# Tuning a minibinder against MraZ, side chain by side chain

The surface covered by this binder lay on MraZ, a transcriptional regulator from Chloroflexota, where helices, strands and loops came together to form a patchwork of nonpolar, polar and charged side chains. Every structure here was computed, and every binding outcome was judged from those models rather than measured.

Target sequence: MFVGRTEHVLDSKGRLTIPSRYRTALAPGGMVTRGMGDYLIVLPLSEWQGLAERLQDKPMLTDLAIGELRRWLYAEAADVELDTQGRFILPPDLRAFASITDSVTVAGVGTHLELWAPTLWQDRRAHLMQDNEMTSLFRALSI

Starting 93-residue minibinder: SLLEGVKSFRELLEAARRFLREIEEAAREDGEESADHRQFLRLFRRFLRNVKRELERGEEDEETLQAYVSVFEKFVRDFRRRRRRRRRRRRAQ

Predicted starting complex, target first:
């Protein structure tokens, strides 16, 4: 279960230390790629393996749309292999995509992690609280 | 079943090696040709290397073992589902 938020600093080799509570889920392996915004997603292999199948289970999507989603998610994906200290290298091109320089907000969102530049995380949080967007989403979930 | 009674990384490794043979046999029977199959095999071999590393470390954590077993179960289910789908498409042509 991926929940909670922590702040981290990349080391001189661009390694991100994964909070210890997530290391068991990522020990078998994981993948990091672009999210649907200016952030990254880290999926355990169990979630990654089902991703292609979930995309094929969307009959409302055209073959072109499915191809674009696969290109977005798969072409820039990198292996997540934790070392003995629970660290992995965050590739420079993915860091650039997410505007990550030296600091990373790591957020658990149920099935996976999101990696954010801290300022972009704060901007997104403030936006959700000001525009009543969260109220509409809660009503959609009947909460 | 392949996974019933797996209680150690050694038993998991043995189950994973048997599954690898199943994958390889399926490729010969179905005609190995797709990039999907090669990527699935790459990821599974990577998973297998991680199982070997846990075994070499002298495994001691049951929670970690269960995480690996869960991932292995997903590999098996995904492979068999993909194979059934490919076989249906071939029969429909």
């Amino acid at each position: 279960m991926f929940v909670g938020r922590t702040e981290h600093v990349l080391d001189s080799k661009g390694r991100l230390t994964i909070p210890s509570r997530y290391r068991t889920a990522l020990a078998p392996g994981g993948m990091v790629t672009r999210g649907m915004g200016d952030y990254l997603i880290v999926l355990p292999l169990s979630e990654w393996q089902g991703l292609a199948e979930r995309l094929q289970d969307k009959p409302m999507l055209t073959d072109l749309a499915i191809g674009e989603l696969r290109r977005w998610l798969y072409a820039e994906a990198a292996d997540v292999e934790l070392d003995t200290q629970g660290r992995f290298i965050l590739p420079p091109d993915l860091r650039a995509f997410a505007s990550i320089t030296d600091s990373v907000t790591v957020a658990g969102v149920g099935t996976h992690l999101e990696l954010w530049a801290p300022t972009l995380w704060q901007d997104r949080r403030a936006h959700l609280m000001q525009d009543n967007e969260m109220t509409s989403l809660f009503r959609a979930l009947s909460i | 079943s392949l996974l019933e009674g797996v209680k150690s990384f050694r038993e998991l490794l043995e189950a994973a090696r048997r599954f690898l043979r199943e994958i390889e046999e399926a490729a010969r029977e179905d005609g190995e040709e797709s990039a999907d199959h090669r990527q699935f095999l790459r990821l599974f071999r990577r998973f297998l290397r991680n199982v070997k590393r846990e075994l070499e470390r002298g495994e001691e954590d049951e929670e970690t073992l269960q995480a690996y077993v869960s991932v292995f179960e997903k590999f098996v289910r995904d492979f068999r589902r993909r194979r059934r789908r490919r076989r249906r498409r071939r029969r429909a042509q």

The binder's second helix lay against the target's Pro28 loop and its acidic pair, Asp79 and Glu81. The third helix ran from the target's Thr24, past Pro28, to a helix bearing Leu45, Ser46, Gln49 and Glu53. Each variant was made from the running best, at first the starting design, and compared with it.

## Variant 1: N50W

N50W rendered the binder far less sticky toward the target in the prediction. Asn50, on the binder's second helix, had hydrogen-bonded to the target's Pro28 backbone and to Glu81. With tryptophan there, the complex could not be modelled with confidence. The large ring probably did not fit where a small amide had reached both partners, and the starting design stayed the running best.

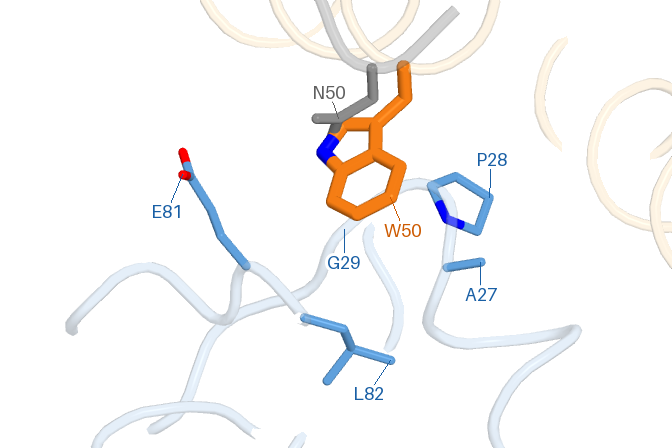
N50W near the target's Pro28 and Glu81, with the old side chain in gray, the new one in orange and the target's residues in blue. The close-ups each come from a single predicted structure, whose polar contacts are dashed; the text follows the consensus of the predictions, so the two can differ.

## Variant 2: R85S

Predicted binding after R85S was about the same. Arg85, late in the binder's third helix, had formed a salt bridge with the target's Glu53 and a hydrogen bond to Gln56. Serine made no lasting contact, and the binder's Arg81 also stopped packing against Glu53. Salt bridges at an exposed edge compete with water, which may explain why this one mattered so little. The change was not kept.

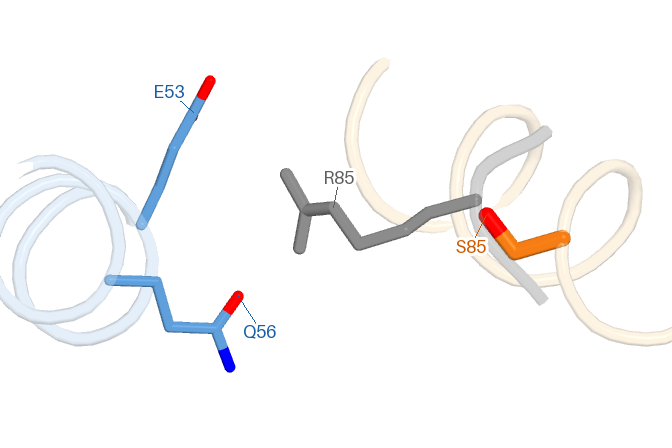
R85S beside the target's Glu53 and Gln56.

## Variant 3: D78N

The D78N change seemed to help predicted binding. Asp78, on the binder's third helix, had only grazed the target's Gln49. Asparagine packed against the target's Glu53, while the binder's Arg81 gave up its own packing there. The two side chains are nearly the same shape, so the likely benefit was removing a negative charge next to a glutamate. This variant became the running best.

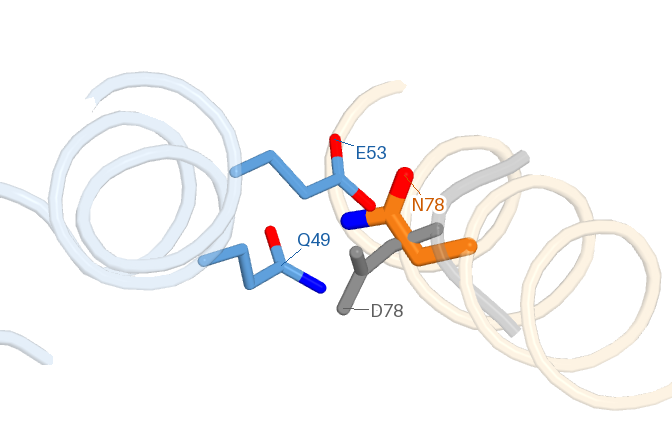
D78N with the target's Gln49 and Glu53.

## Variant 4: R42M

R42M left the modelled binder much less sticky toward MraZ. Arg42, on the binder's second helix, had formed a salt bridge with the target's Asp79. Methionine, long but uncharged, found no steady partner, and new packing between the binder's Val71 and the target's Ser46 did not compensate. Unlike the salt bridge from position 85, this one appeared to matter greatly, and arginine stayed.

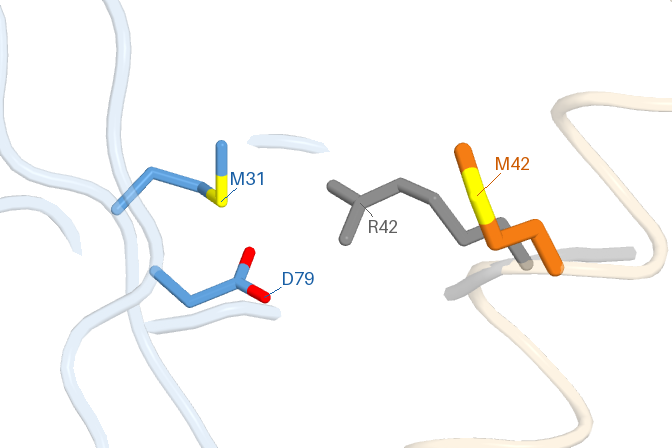
R42M near the target's Met31 and Asp79.

## Variant 5: V71N + K74Q

Binding after V71N + K74Q was predicted to be weaker. On the binder's third helix, Val71 had packed against the target's Pro28 and Leu45, with its backbone hydrogen-bonded to Gln49. Asn71 kept Pro28 but traded the rest for packing on the target's Ser46 and a hydrogen bond to that residue's backbone. The binder's Gln74 rested on Ser46 just as lysine had.

Placing a polar amide among nonpolar neighbours at position 71 was a plausible cost, though the two changes could not be separated. The pair was dropped.

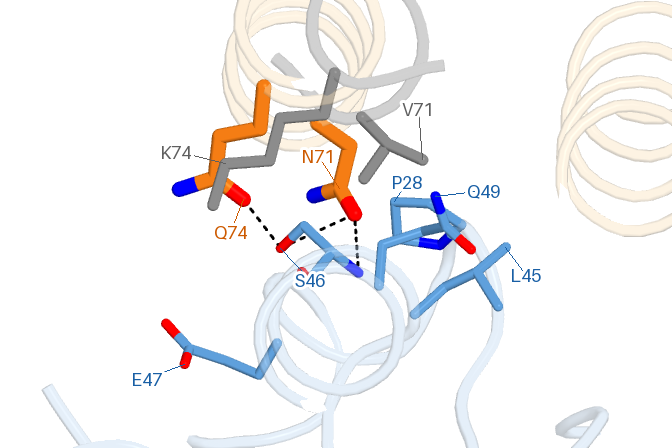
V71N + K74Q with the target's Pro28, Leu45, Ser46 and Gln49.

## Variant 6: R46K + R81Y

The R46K + R81Y changes seemed to hurt in the model. Arg46, on the binder's second helix, had packed and formed salt bridges with the target's Asp79 and Glu81, and had hydrogen-bonded to the backbones of Gly30 and Val80. Lysine held only Asp79. On the third helix, Tyr81 lost arginine's salt bridge to the target's Glu53 and merely brushed Asp57.

Either loss could have contributed, and neither change was kept. The contacts did show that keeping a charge need not keep a side chain's partners.

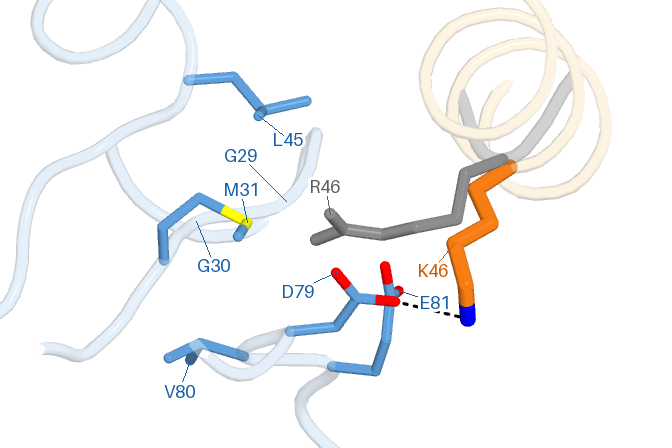
R46K among the target's Gly30, Asp79, Val80 and Glu81.

## Variant 7: Q39F

With Q39F, the binder was predicted to be far less sticky toward the target. Gln39, on the binder's second helix, had scarcely reached the target's Trp48, whereas phenylalanine packed against Met31, Trp48 and Tyr74. The binder's Asn50 also gained packing on the target's Pro28.

However, the binder's Arg42 lost its salt bridge to Asp79, Asn50 its hydrogen bond to Glu81, and Val71 its packing on Leu45. In this setting, seating the ring apparently disturbed more than it added, so the running best was unchanged.

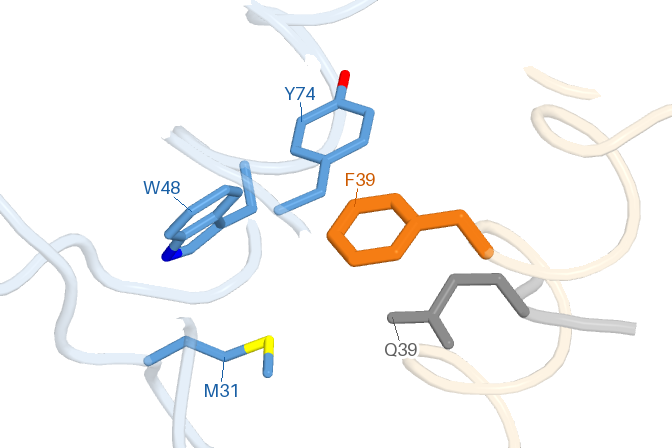
Q39F with the target's Met31, Trp48 and Tyr74.

## Variant 8: Y68V

Computed binding after Y68V was much weaker. Tyr68, on the binder's third helix, had packed against the target's Ala27 and Pro28 and hydrogen-bonded to the Ala27 backbone. The valine variant gave no reliable bound model. Valine has neither the reach of the ring nor its hydroxyl, so it presumably could do neither job, and tyrosine was retained.

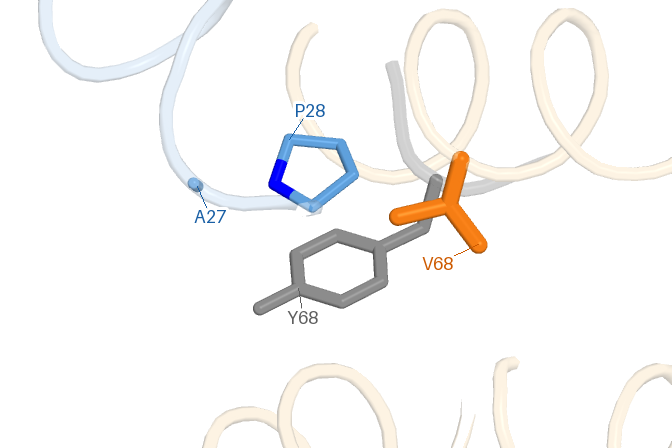
Y68V beside the target's Ala27 and Pro28.

## Variant 9: F75H

The F75H change seemed to hurt predicted binding badly. Phe75, on the binder's third helix, had packed against the target's Leu45 and Gln49. Histidine stayed on Gln49 and added a hydrogen bond to it, but lost Leu45. Elsewhere the binder's Ala67 gained contact with the target's Pro28. A smaller, more polar ring was probably a poor cover for leucine, and the change was discarded.

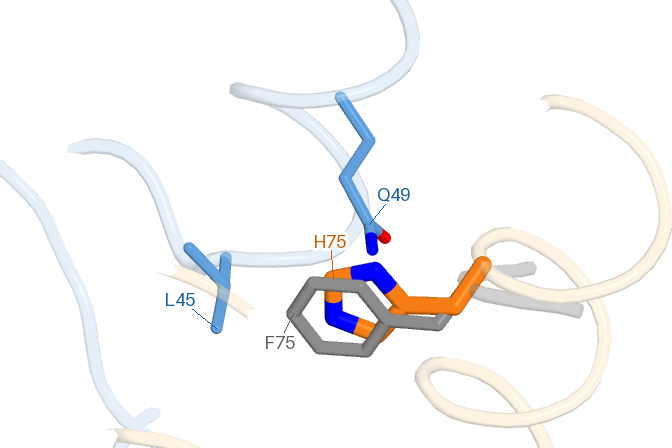
F75H next to the target's Leu45 and Gln49.

## Variant 10: F75L

F75L made the binder far less sticky toward MraZ, according to the prediction. Where the binder's Phe75 had spanned the target's Leu45 and Gln49, leucine yielded no convincing complex. Together with histidine, this suggested that neither a ring nor nonpolar character sufficed alone. The site seemed to suit the broad, flat, nonpolar face of phenylalanine, which stayed.

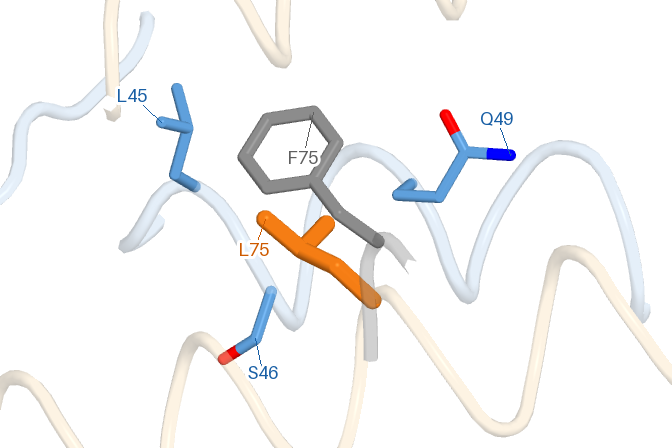
F75L near the target's Leu45, Ser46 and Gln49.

## Variant 11: R42Y + R53G

Modelled binding after R42Y + R53G was weaker. The binder's Tyr42 packed against the target's Asp79 and hydrogen-bonded to it, replacing the salt bridge with a neutral contact. Further along the second helix, Arg53 had lightly touched the target's Glu81 and Leu82, and glycine held on to nothing. The binder's Asn50 gained packing on Pro28.

The lost charge pairing may have been responsible, but glycine also tends to destabilize helices. Neither change was carried forward.

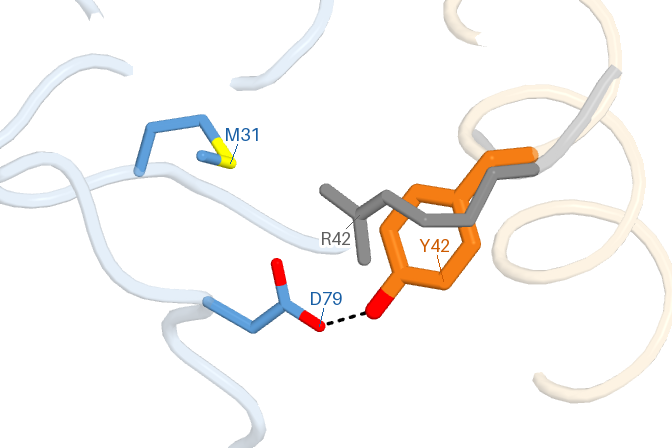
R42Y with the target's Met31 and Asp79.

## Variant 12: A67N

The A67N change seemed to hurt, as modelled. On the binder's third helix, both alanine and asparagine packed against the target's Thr24. The differences lay elsewhere, as the binder's Asn50 gained packing on Pro28 and its Val71 lost the target's Leu45. The local contacts did not explain the result, though asparagine is bulkier and less suited to a helix. Alanine stayed.

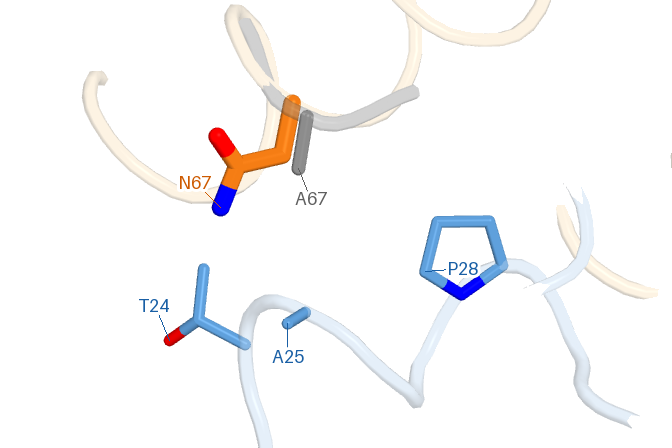
A67N near the target's Thr24, Ala25 and Pro28.

## Variant 13: R42H + R46K

R42H + R46K rendered the binder much less sticky in the computed complex. The binder's His42 made no stable contact, and Lys46 again held only the target's Asp79. The binder's Asn50 also lost its hydrogen bond to Glu81, while its Arg81 gained a salt bridge to the target's Asp57.

Histidine is short and mostly neutral, so the result fitted a preference for arginine at position 42, without isolating that change. The pair was set aside.

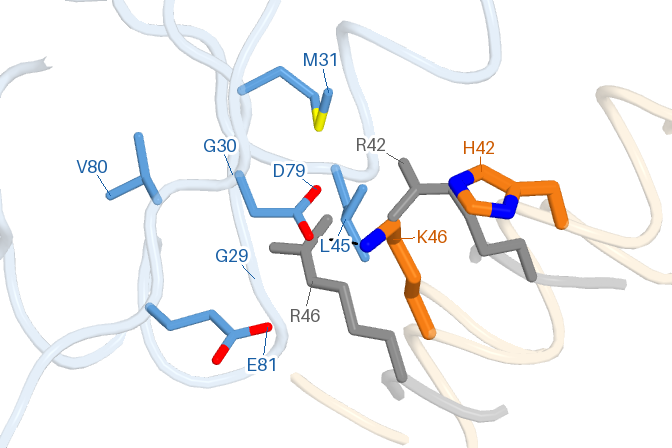
R42H + R46K with the target's Gly30, Met31, Asp79, Val80 and Glu81.

## Variant 14: V71L

Binding after V71L was expected to be weaker. The binder's Leu71 packed on the target's Leu45 and Ser46, but lost valine's contact with Pro28 and the backbone hydrogen bond to Gln49. Although the binder's Ala67 picked up Pro28, its Phe47 lost that residue and its Phe75 lost Leu45. The longer side chain probably pushed its aromatic neighbours out of place, and valine remained.

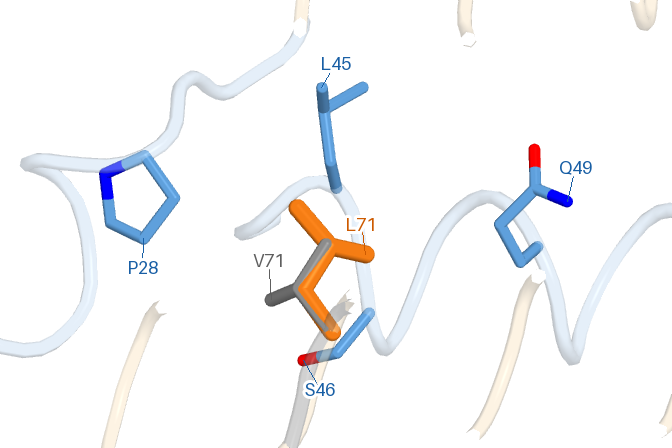
V71L among the target's Pro28, Leu45, Ser46 and Gln49.

## Variant 15: Y68N + K74R

The Y68N + K74R changes seemed to hurt predicted binding severely. The binder's Tyr68 had gripped the target's Ala27 and Pro28, and its Lys74 had rested on Ser46, but the variant had no dependable placement on the target. Losing tyrosine was the likelier cause, since Y68V alone had done the same. Little could be learned about arginine at position 74, and both changes were dropped.

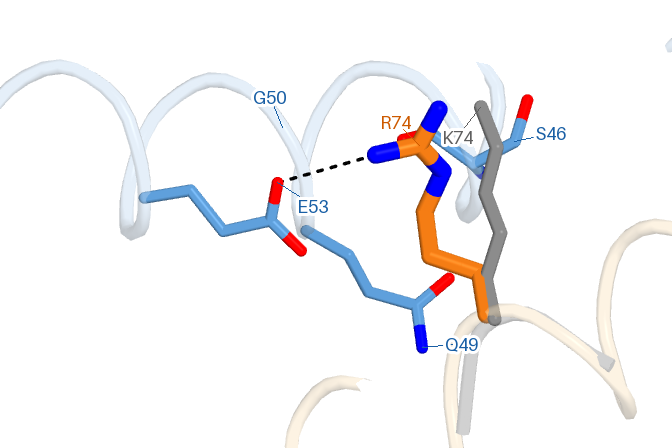
K74R near the target's Ser46, Gln49, Gly50 and Glu53.

## Variant 16: L43F + E54D

L43F + E54D left the binder far less sticky toward the target in the model. On the binder's second helix, Leu43 had lain loosely against the target's Met31, Leu45 and Trp48, and Glu54 had skimmed Ala27. No trustworthy complex emerged after the changes. Phenylalanine may have overfilled the space, or aspartate may have weakened the helix, but the light original contacts could not settle this. Neither was kept.

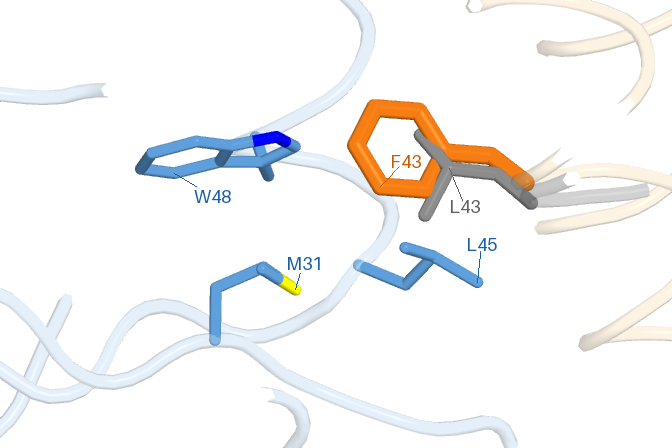
L43F with the target's Met31, Leu45 and Trp48.

## Variant 17: A67P

Predicted binding after A67P was weaker. Proline still packed against the target's Thr24, but the binder's Glu63, a turn earlier, no longer did. Proline cannot donate the backbone hydrogen bond that a helix uses, so it may have distorted this stretch. As with asparagine, a poorer helix former fared worse, and alanine stayed.

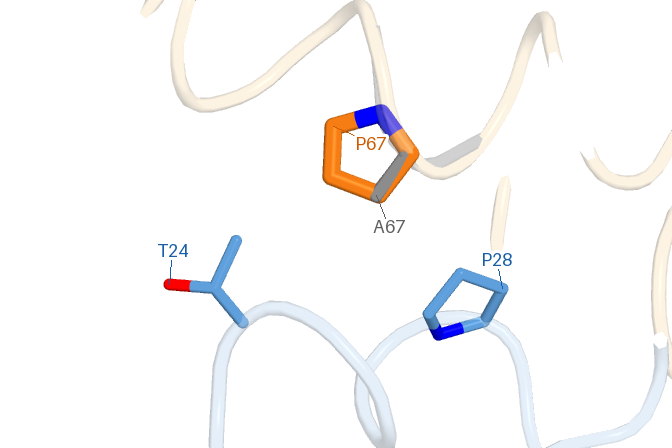
A67P beside the target's Thr24 and Pro28.

## Variant 18: R46L + K74Q

The R46L + K74Q changes seemed to help predicted binding. The binder's Leu46 gave up arginine's salt bridges and hydrogen bonds but kept packing against the target's Asp79 and Glu81, the second of which lysine had missed. The binder's Gln74 packed on the target's Ser46 and Gln49, hydrogen-bonding to the backbone of the first and the side chain of the second.

Elsewhere, the binder's Leu43 settled onto Met31, and its Asn50 exchanged the bond to Glu81 for one to the Ala27 backbone and packing on Pro28. The binder's Val71 lost Leu45. Closer packing and the new hydrogen bonds may together have outweighed the losses, but neither change could be credited alone. Both joined D78N in the running best.

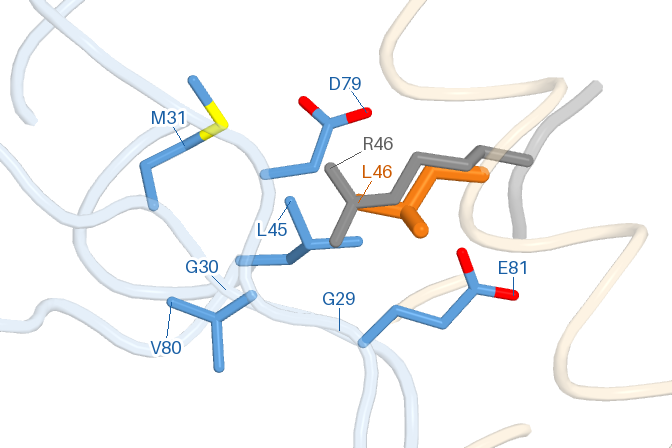
R46L among the target's Gly30, Met31, Asp79, Val80 and Glu81.

## Variant 19: Q39F

Q39F, made on the updated running best, rendered the binder stickier toward the target in the prediction. The binder's Gln39 had only skirted the target's Met31 and Trp48, and phenylalanine again packed against Met31, Trp48 and Tyr74. This time the binder's Arg42 kept its salt bridge to Asp79, adding packing on Met31 and a hydrogen bond to the Ala77 backbone. The binder's Phe47 gained Leu45, while its Asn50 lost the bond to Ala27 and its Arg53 lost packing on Glu81.

The designs that received Q39F here and in variant 7 differed only by R46L + K74Q. That pair apparently let the ring settle without dislodging Arg42, perhaps because leucine crowded the second helix less. The change was kept.

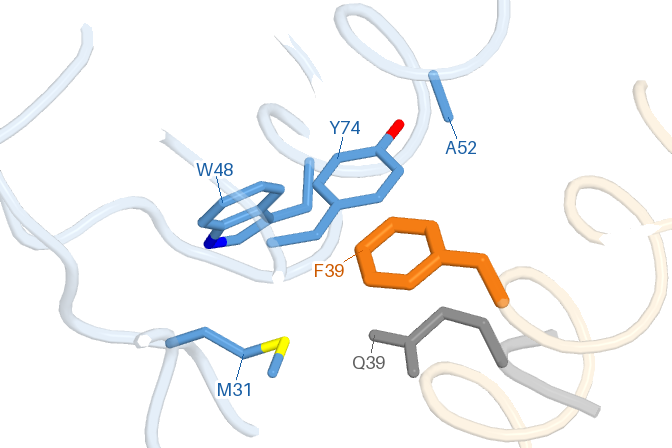
Q39F with the target's Met31, Trp48, Ala52 and Tyr74.

## The resulting design

The overall best carried Q39F + R46L + K74Q + D78N. It was predicted to bind far better than the starting design, with a confidently modelled interface.

Final sequence: SLLEGVKSFRELLEAARRFLREIEEAAREDGEESADHRFFLRLFRLFLRNVKRELERGEEDEETLQAYVSVFEQFVRNFRRRRRRRRRRRRAQ

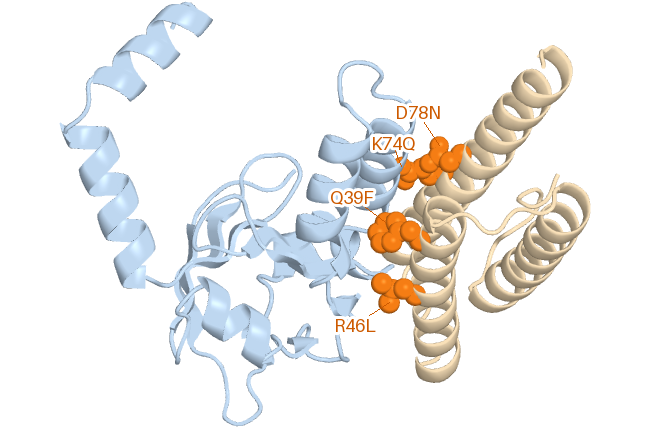
The whole final complex, with the target in pale blue, the binder in pale orange and the side chains that differ from the start as orange spheres.

## What MraZ wanted from a binder

The predictions favored a closely fitted nonpolar centre. The binder's Tyr68 covered the target's Ala27 and Pro28, its compact Val71 sat on Pro28, and its Phe75 spanned Leu45 and Gln49, with Phe47 and Leu43 packing alongside. Phenylalanine at binder position 39 extended this cover to the target's Met31, Trp48 and Tyr74, but was favored only once Leu46 and Gln74 were present.

Around that centre, the models favored arginine at binder position 42 to pair with the target's Asp79, and a small amide at 50 for the Pro28 backbone. Neutral amides at 74 and 78 suited the target helix bearing Ser46, Gln49 and Glu53. Binder position 46 did not need a charge when leucine there was paired with Gln74, and the salt bridge from position 85 appeared dispensable.

The predictions argued against extra bulk at binder positions 50 and 71, smaller side chains at 68 and 75, poor helix formers at 67, a negative charge at 78, and giving up arginine at 42. New contacts were worth having only when the rest of the modelled interface could accommodate them.